# Nanobody substitutions against a nucleotide-diphospho-sugar transferase domain

The target was a nucleotide-diphospho-sugar transferase domain-containing protein from Pentapetalae, possibly a single domain of it. The site was a largely helical surface mixing aromatic and polar side chains, and the binder was a 119-residue nanobody. All structures and binding effects were computed, so they are plausible estimates rather than measurements.

Target sequence: MWLQNPFPHFYPVADFQIACDNYWGNSSDRNNMPNGGFNYVKSNTPTIQFYKFWYFSRTQYPGKHDQDVLNMIKFDPFIDKIGLQMRFLDTAYFGGFCEPSKNFNLVCTMHANCCFGLEHKVYDLKLVLEDWRRFMLSPPNVKASSSFSWRAPDKCSFSKMTFRTNSN

Starting nanobody: QVQLQESGGGLVQAGGSLRLSCAASGIIESTDILAWYRQTPGKQRERIAIIYGSGITNYVDSVKGRFTISRDDAKNTMYLQMNSLIPEDTAVYYCNLIRFDIDDEDNFWGRGTQVTVSS

Predicted starting complex, target first:
């Protein structure tokens, strides 16, 4: 879900930049947990070779999801050999249900990651939209206070998958 | 240009072990991906084991737990330790080196070595 223009928060140096399920504070740290559902990629020689390497690796690990294979190969010395500039996007701007953005003045996207089931995703994305509308309708001084918080994840939370009725 | 040569094949009784070696004529780079394949007559080559420069491995289910791929880049050699051999392991075994580079990829094959497992 796109809330604000994310373009200013992309890294110009990056050949391959990807959102995170979990972001540990350094955009170059390969220990960041990627979110396979959102990326921004230059079309250049390093990225073409990286995608060939990733595709080949997927064929060697049948039954693994693309994100799992990425997590296996992101530390490979081949990444360094081709000079690929890899960056991980801060969840403050590129948020999701594993790590929701805390400041509504910063958030650009909210992704329904870390969630099982389309019905749960749709329900929680409706909560995101309602909370965003409430923020957007607020006076500038209230927006500046950063007092807003997301109700999501609700149905998408493992602890909340027991069908809580207070949000329905 | 890399030339690969397998050794260590032969005849072995069921339950036995063999260690295959594959020597490279050039340098095995730390970024190269190394693999073992096998082929029985009338069938396509099957990749049975793979090892990345990072040390990450994978095996087909039929050999998992019995076979171990390894590499010694300082000696320009890869290995396949084959334990608990069964007659179904009888095949020609090929080593393989895959070299990804910034703008191309190359694939090098050995000539193969016969492994025969008697019942």
């Amino acid at each position: 879900m796109w809330l604000q223009n994310p373009f200013p928060h992309f890294y110009p140096v990056a050949d391959f930049q990807i959102a995170c399920d979990n972001y540990w504070g350094n955009s170059s740290d390969r220990n960041n947990m990627p979110n396979g559902g959102f990326n921004y990629v230059k079309s250049n020689t390093p990225t073409i070779q990286f995608y060939k390497f990733w595709y080949f690796s997927r064929t060697q690990y049948p039954g693994k999801h693309d994100q799992d294979v990425l997590n296996m190969i992101k530390f490979d010395p081949f990444i360094d050999k081709i000079g690929l500039q890899m960056r991980f996007l801060d969840t403050a701007y590129f948020g999701g249900f594993c790590e929701p953005s805390k400041n509504f003045n910063l958030v650009c996207t909210m992704h329904a990651n870390c969630c099982f089931g389309l019905e749960h995703k749709v329900y929680d994305l409706k909560l995101v939209l309602e909370d965003w509308r409430r923020f957007m309708l607020s006076p500038p001084n209230v927006k500046a206070s950063s007092s807003f918080s997301w109700r999501a994840p609700d149905k998408c939370s493992f602890s909340k998958m027991t069908f809580r009725t207070n949000s329905n | 240009q890399v030339q690969l040569q397998e050794s260590g094949g032969g005849l072995v009784q069921a339950g036995g072990s063999l260690r295959l070696s594959c020597a490279a004529s050039g340098i095995i780079e730390s970024t190269d991906i190394l693999a073992w394949y096998r082929q029985t007559p009338g069938k396509q080559r099957e990749r049975i084991a793979i090892i990345y420069g990072s040390g990450i491995t994978n095996y087909v289910d039929s050999v998992k737990g019995r076979f171990t791929i390894s590499r010694d880049d300082a000696k320009n050699t890869m290995y396949l330790q084959m334990n608990s051999l069964i007659p179904e392991d009888t095949a020609v075994y090929y080593c393989n080196l895959i070299r990804f580079d910034i703008d191309d990829e190359d694939n090098f094959w050995g000539r193969g070595t016969q492994v025969t497992v008697s019942s």

Numbering is sequential along each chain, without an antibody scheme. Every substitution was in the binder, and each mutant was compared with the parent sequence, meaning the best design up to that point.

## Y52K/I56L/T57D

In CDR2, Tyr52 lay against target Phe53 and Tyr61 and hydrogen-bonded to Ser57, Ile56 contacted target Met72, and Thr57 grazed target Tyr61. With these substitutions, predicted affinity fell sharply. No reliable binding pose emerged, perhaps because charges were poorly suited to this aromatic surface.

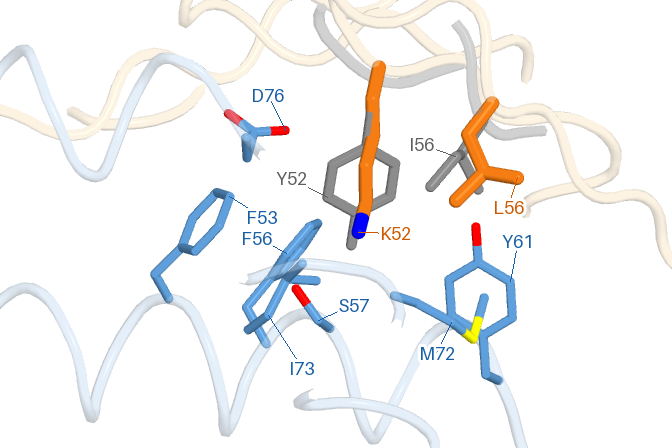
Y52K and I56L overlaid on the parent pose near target Phe53, Tyr61 and Met72, with old side chains gray, new ones orange and target residues blue. In every panel, a dashed line is a polar contact in that particular model; the text follows the consensus of the predictions, so the two can differ.

## S54K/F100Y/I102Q

Phe100 in CDR3 sat against target Phe53, Phe56 and Phe78. Ser54 brushed target Asp76 and Pro77, and Ile102 brushed target Thr45, Gln49 and Ile82. Modelled binding deteriorated greatly. The mutant could not be placed confidently; added polarity at the phenylalanine cluster was one possible cause.

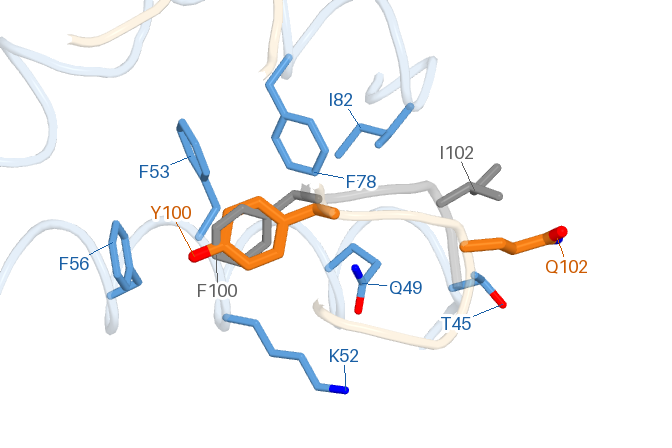
F100Y and I102Q overlaid on the parent pose near target Phe53, Phe56, Phe78 and Ile82.

## T31S/I56L/I102L

Thr31 in CDR1 contacted target Pro77, Phe78 and Lys81, hydrogen-bonding to the last. Ile56 met target Met72, while Ile102 made only glancing contacts. Predicted affinity rose, and this mutant became the parent sequence. Ser31 kept the packing without the hydrogen bond, Leu56 additionally reached target Tyr61, Leu102 settled on target Thr45, and Ser30 met target Pro77. Removing branching next to the backbone may have eased the fit, although no substitution was isolated.

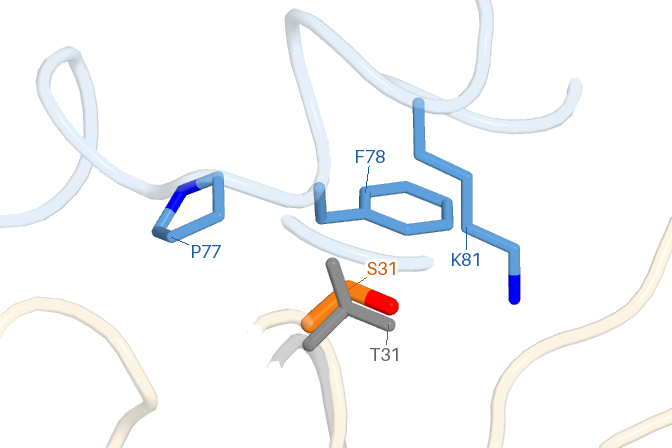
T31S beside target Pro77, Phe78 and Lys81.

## E29D/L56Y/L102I

Glu29 formed a salt bridge with target Lys81, Leu56 contacted target Tyr61 and Met72, and Leu102 rested on target Thr45. Per the model, binding moved downward. All these interactions survived and a few were added, but the backbone hydrogen bond from Thr57 to target Tyr61 disappeared. The bulkier Tyr56 may have displaced its neighbor.

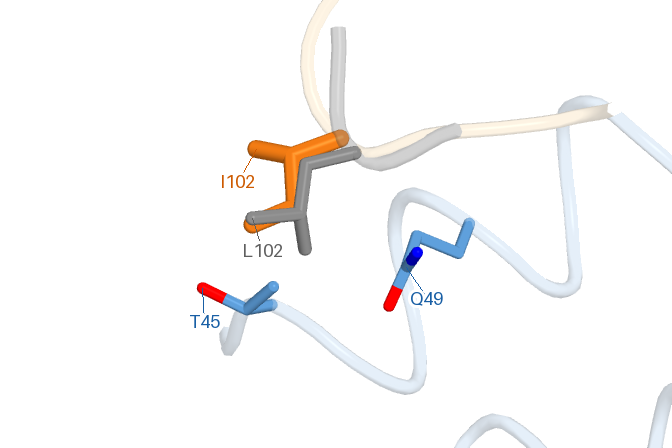
L102I beside target Thr45 and Gln49.

## S30G/F100G/D103P

Ser30 touched target Pro77, Phe100 occupied the target's phenylalanine cluster, and Asp103 had no stable partner. With these substitutions, computed affinity dropped steeply. No dependable pose was found. Glycine removed the central ring, and proline may also have distorted CDR3.

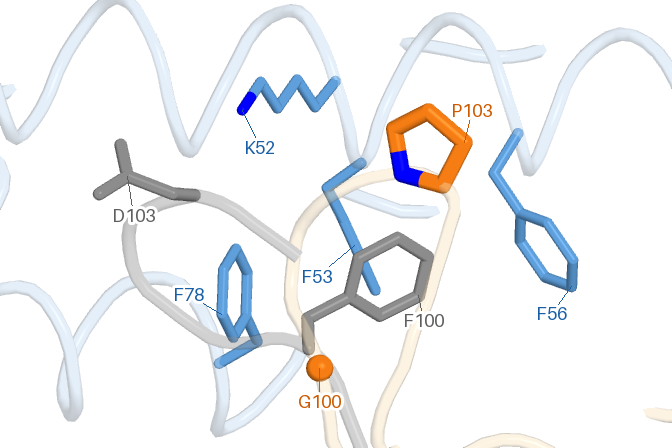
F100G and D103P overlaid on the parent pose near target Phe53, Phe56 and Phe78.

## S54W/N58Y/L102T

Ser54 skimmed target Phe75, Asp76 and Pro77, and Leu102 contacted target Thr45. Asn58 lay on target Tyr61 and hydrogen-bonded to the backbone of target Gln60. Predicted binding deteriorated markedly. Trp54 gained packing on target Met72, Phe75 and Asp76, and CDR3 gained hydrogen bonds to target Gln49. However, positions 57 and 58 both lost their hydrogen bonds, which may have mattered more.

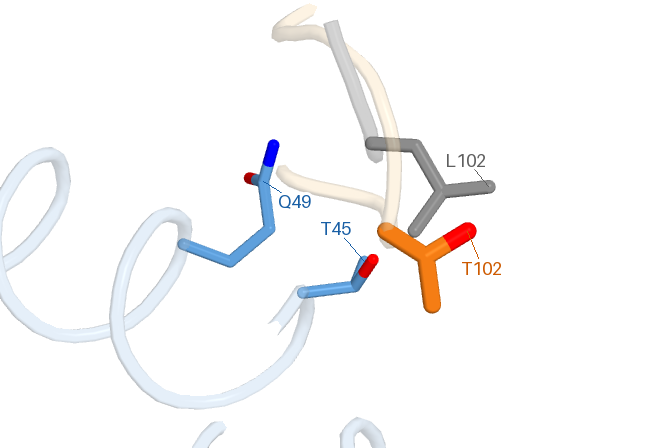
L102T beside target Thr45 and Gln49.

## E29V/S31T/L56N

Glu29 paired with target Lys81, Ser31 contacted target Pro77, Phe78 and Lys81, and Leu56 lay on target Tyr61 and Met72. Modelled affinity fell relative to the parent sequence. Thr31 packed similarly, but Val29 lost the salt bridge and Thr57 its hydrogen bond. Asn56 traded nonpolar packing for a hydrogen bond to the backbone of target Met72, apparently insufficient compensation.

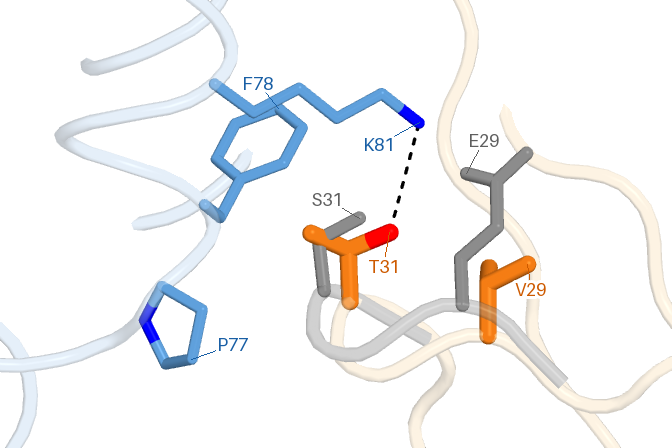
S31T and E29V beside target Pro77, Phe78 and Lys81.

## Y52F/D104G/N107E

Tyr52 contacted target Phe53 and hydrogen-bonded to target Ser57, whereas Asp104 and Asn107 in CDR3 had no consistent partners. Per the model, binding moved upward, and all three substitutions were carried forward. Phe52 packed against target Phe53, Ser57, Gln60 and Tyr61. Phe100 also reached target Lys52 and Asp101 formed a salt bridge with target Lys81, while Ser31 and Leu56 each lost some packing. Gly104 only grazed target Gln49, and Glu107 stayed clear. The ring may have seated better without its hydroxyl, or glycine may have let CDR3 adjust.

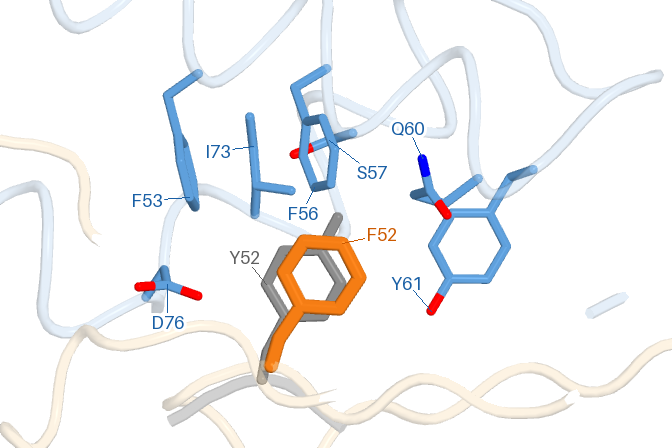
Y52F among target Phe53, Ser57, Gln60 and Tyr61.

## S30G/S31Y/G53D

Ser31 rested on target Pro77 and Phe78, Ser30 brushed target Pro77, and Gly53 lay near target Asp76 and Pro77. With these substitutions, predicted affinity fell heavily. No convincing pose remained. Tyr31 may have been too large, and Asp53 could have been repelled by target Asp76.

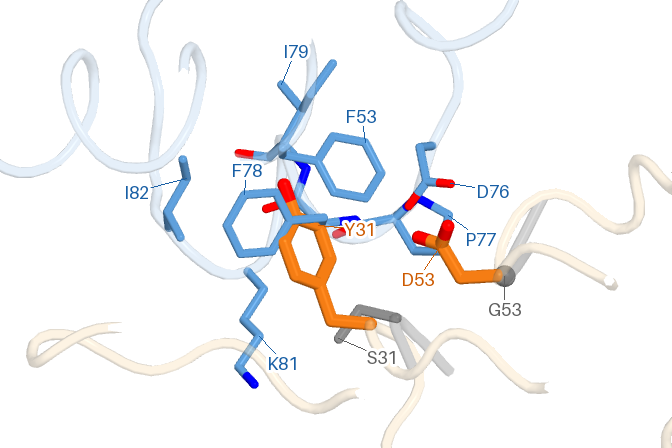
S31Y and G53D overlaid on the parent pose near target Asp76, Pro77 and Phe78.

## S30M/T57M/L102Y

Ser30 grazed target Pro77, the Thr57 backbone bonded to target Tyr61, and Leu102 now covered target Thr45, Pro46 and Ile82. Modelled binding persisted essentially unchanged, and the parent sequence was retained. Met30 packed on target Pro77, Tyr102 covered the same patch as leucine, and Gly104 gained a backbone hydrogen bond to target Gln49. Met57 kept its hydrogen bond, consistent with an interaction made by the main chain.

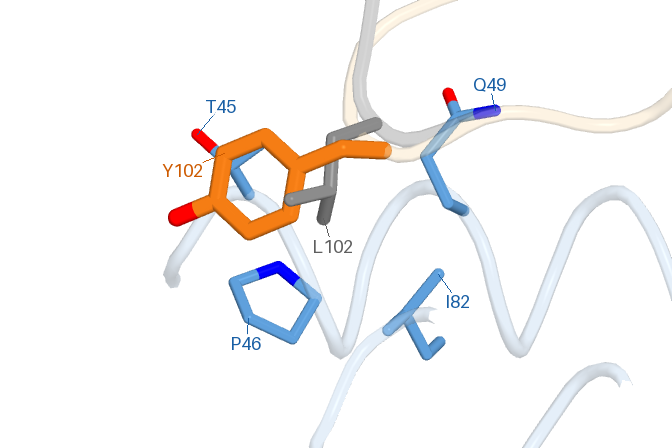
L102Y beside target Thr45, Pro46 and Ile82.

## G53R/F100E/G104N

Phe100 contacted target Lys52 and the phenylalanine cluster, Gly53 bordered target Asp76 and Pro77, and Gly104 bordered target Gln49. Computed affinity fell far below that of the parent sequence. The binder had no credible pose, plausibly because a carboxylate is costly to bury among aromatic rings.

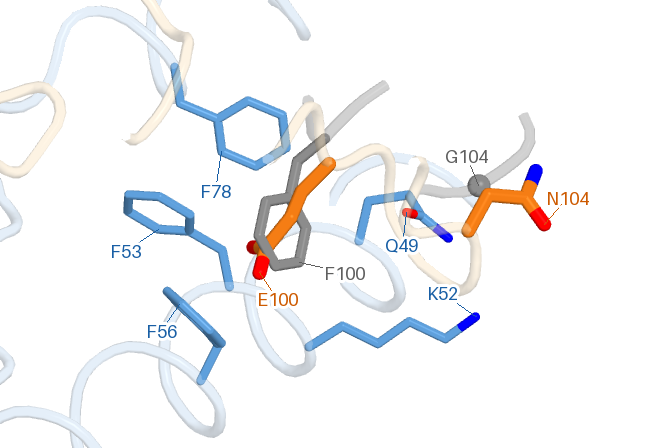
F100E and G104N overlaid on the parent pose near target Gln49, Phe53, Phe56 and Phe78.

## S31F/N58V/R99N

Ser31 contacted target Pro77 and Phe78, Asn58 bonded to the backbone of target Gln60, and Arg99 sat near the like-charged target Lys81. Per the model, binding moved strongly downward. Phe31 found no stable contact, and positions 57 and 58 lost their hydrogen bonds. Target Lys81 exchanged binder Glu29 and Asp101 for Asp32. These losses seemingly outweighed both the relieved repulsion and new CDR2 hydrogen bonds to target Asp76.

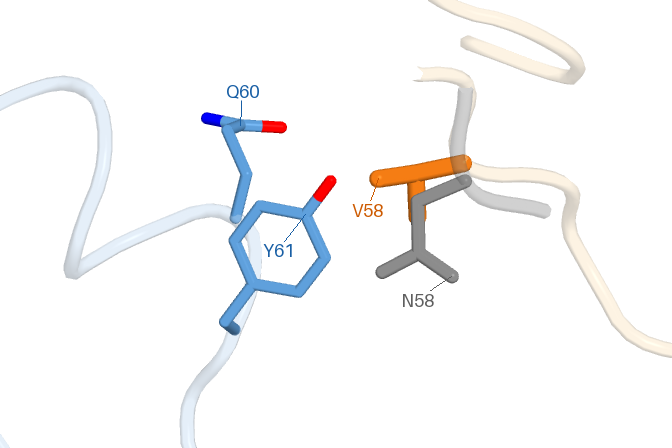
N58V beside target Gln60 and Tyr61.

## S54I/L56I/L102F

Ser54 contacted target Asp76, Leu56 target Met72, and Leu102 target Thr45, Pro46 and Ile82. With these substitutions, predicted affinity declined. Yet Ile54 added target Phe75, Ile56 added target Tyr61, and Phe102 kept leucine's partners, so the contacts did not explain the result.

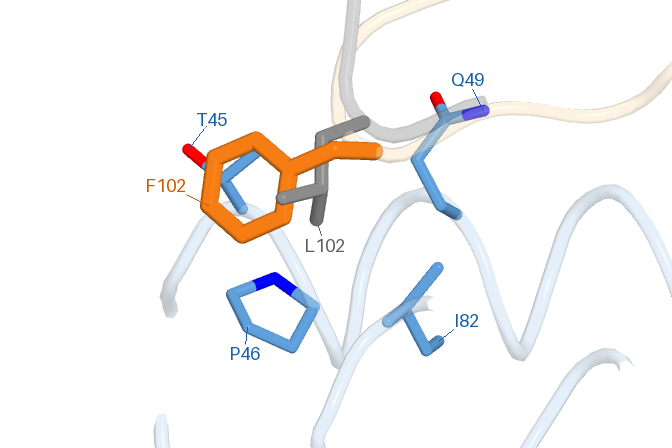
L102F beside target Thr45, Pro46 and Ile82.

## S31F/S54M/E105W

Ser31 lay on target Pro77 and Phe78, Ser54 on target Asp76, and Glu105 at the margin of target Gln49 and Lys52. Modelled binding deteriorated. Phe31 contacted target Phe78 and Lys81, Met54 spread onto target Ile73 and Phe75, and Trp105 reached target Phe56. However, target Lys81 lost its salt bridge to Glu29 and its hydrogen bond to the Phe100 backbone, suggesting that the added bulk disturbed this polar network.

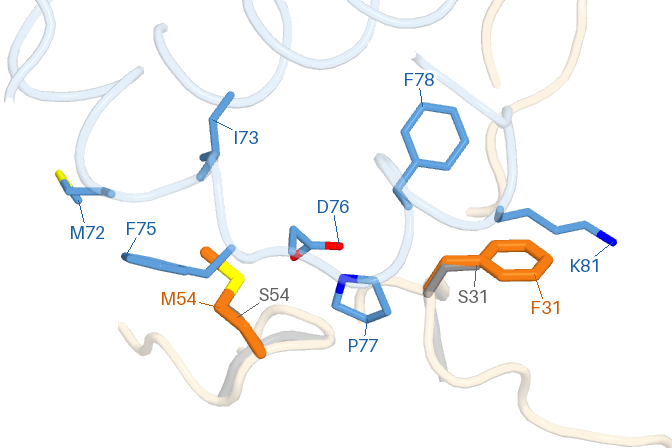
S31F and S54M near target Ile73, Phe75, Asp76, Phe78 and Lys81.

## S31I/R99D/D101Y

Ser31 touched target Pro77 and Phe78, while Arg99 and Asp101 lay near target Lys81, the latter in a salt bridge. Predicted affinity fell substantially relative to the parent sequence. Asp99 and Asp32 now paired with that lysine, but Glu29 and position 101 no longer did. Tyr101 made a backbone hydrogen bond to target Gln49, and Ile31 lost its packing. Charge complementarity alone appeared unable to offset the rearrangement.

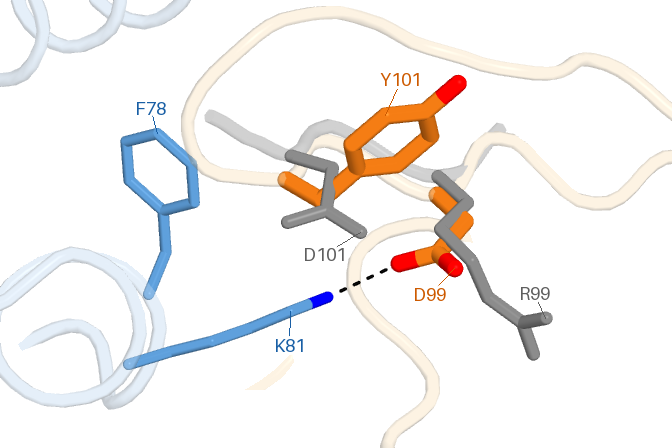
D101Y and R99D near target Phe78 and Lys81.

## S30G/L102R/E105R

Leu102 covered target Thr45, Pro46 and Ile82, Ser30 skimmed target Pro77, and Glu105 skimmed target Gln49 and Lys52. Per the model, binding moved far downward. The pose shifted, and Arg102 exchanged its packing for a backbone hydrogen bond to target Gln49. Added positive charge probably suited neither the nonpolar patch nor the nearby target Lys52.

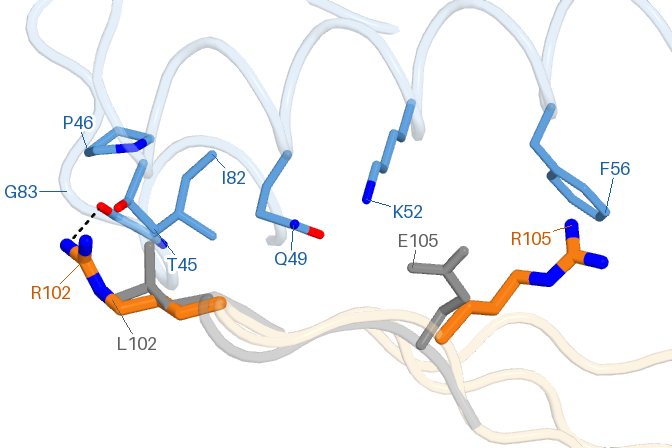
L102R and E105R near target Thr45, Gln49, Lys52, Phe56 and Ile82.

## E29F/L56F/G104N

Glu29 paired with target Lys81, Leu56 contacted target Met72, and Gly104 brushed target Gln49. With these substitutions, computed affinity dropped sharply. Binder Phe56 still met the methionine, but Phe29 had no partner, and Phe100 and Asp101 also lost their bonds to target Lys81. New backbone hydrogen bonds to target Asp76 and Lys52 apparently could not replace that network.

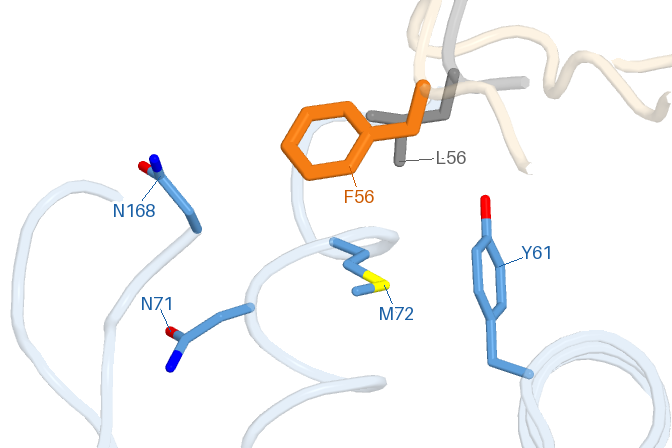
L56F beside target Tyr61, Asn71 and Met72.

## I50T/F100V/G104L

Ile50 in CDR2 lay on target Phe56 and Gln60, Phe100 on target Lys52 and the phenylalanine cluster, and Gly104 near target Gln49. Predicted binding deteriorated severely. Thr50 hydrogen-bonded to target Gln60, Val100 retained only target Phe53 and Phe78, and Leu104 pointed to no stable partner. Both smaller side chains had withdrawn from target Phe56, a likely cause of the decline.

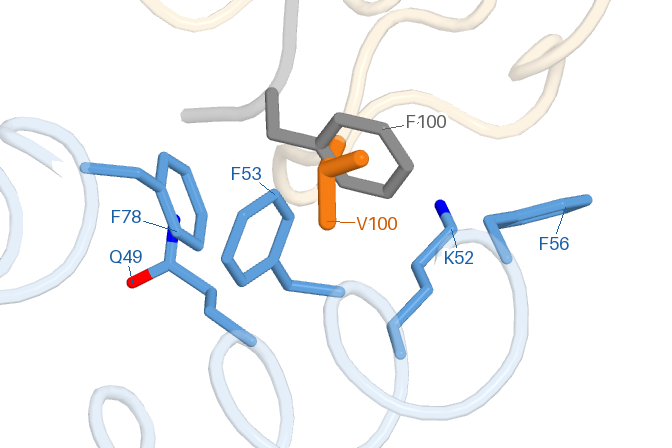
F100V beside target Phe53, Phe56 and Phe78.

## Final design and requirements of the site

The best design carried T31S/Y52F/I56L/I102L/D104G/N107E. It was predicted to bind far better than the starting nanobody, although its modelled interface was only moderately confident.

Final sequence: QVQLQESGGGLVQAGGSLRLSCAASGIIESSDILAWYRQTPGKQRERIAIIFGSGLTNYVDSVKGRFTISRDDAKNTMYLQMNSLIPEDTAVYYCNLIRFDLDGEDEFWGRGTQVTVSS

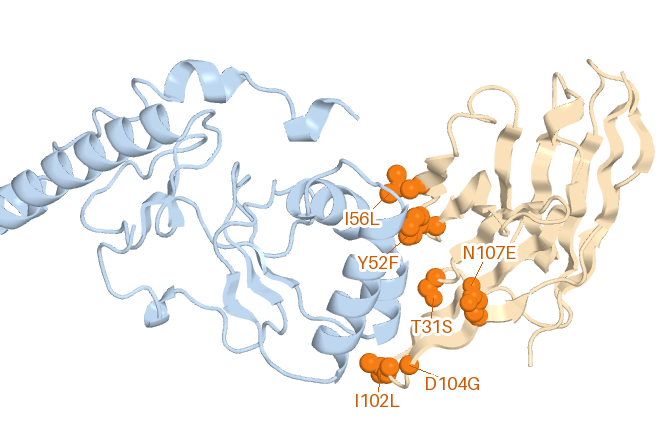
The final complex, with the target pale blue, the binder pale orange and side chains differing from the start as orange spheres.

Because substitutions always came in groups, individual preferences remained inferences. The predictions favored a nonpolar center, with binder Ile33, Ile50, Phe52, Ile98 and Phe100 covering the surface around target Phe53, Phe56 and Phe78. Every mutant that replaced Phe100, even with tyrosine, fared much worse. On the flanks, they favored Leu56 against target Met72 and Leu102 on target Thr45, Pro46 and Ile82, where tyrosine also appeared tolerated.

Around this center, the predictions favored Glu29 and Asp101 paired with target Lys81, framework Arg47 and Asn58 hydrogen-bonded to target Gln60, and the backbone of position 57 bonded to target Tyr61. Small residues were preferred at binder positions 31, 53, 54 and 104. The changes to avoid were bulk at those positions, charge on the nonpolar patches, and extra packing gained at the expense of the existing polar bonds.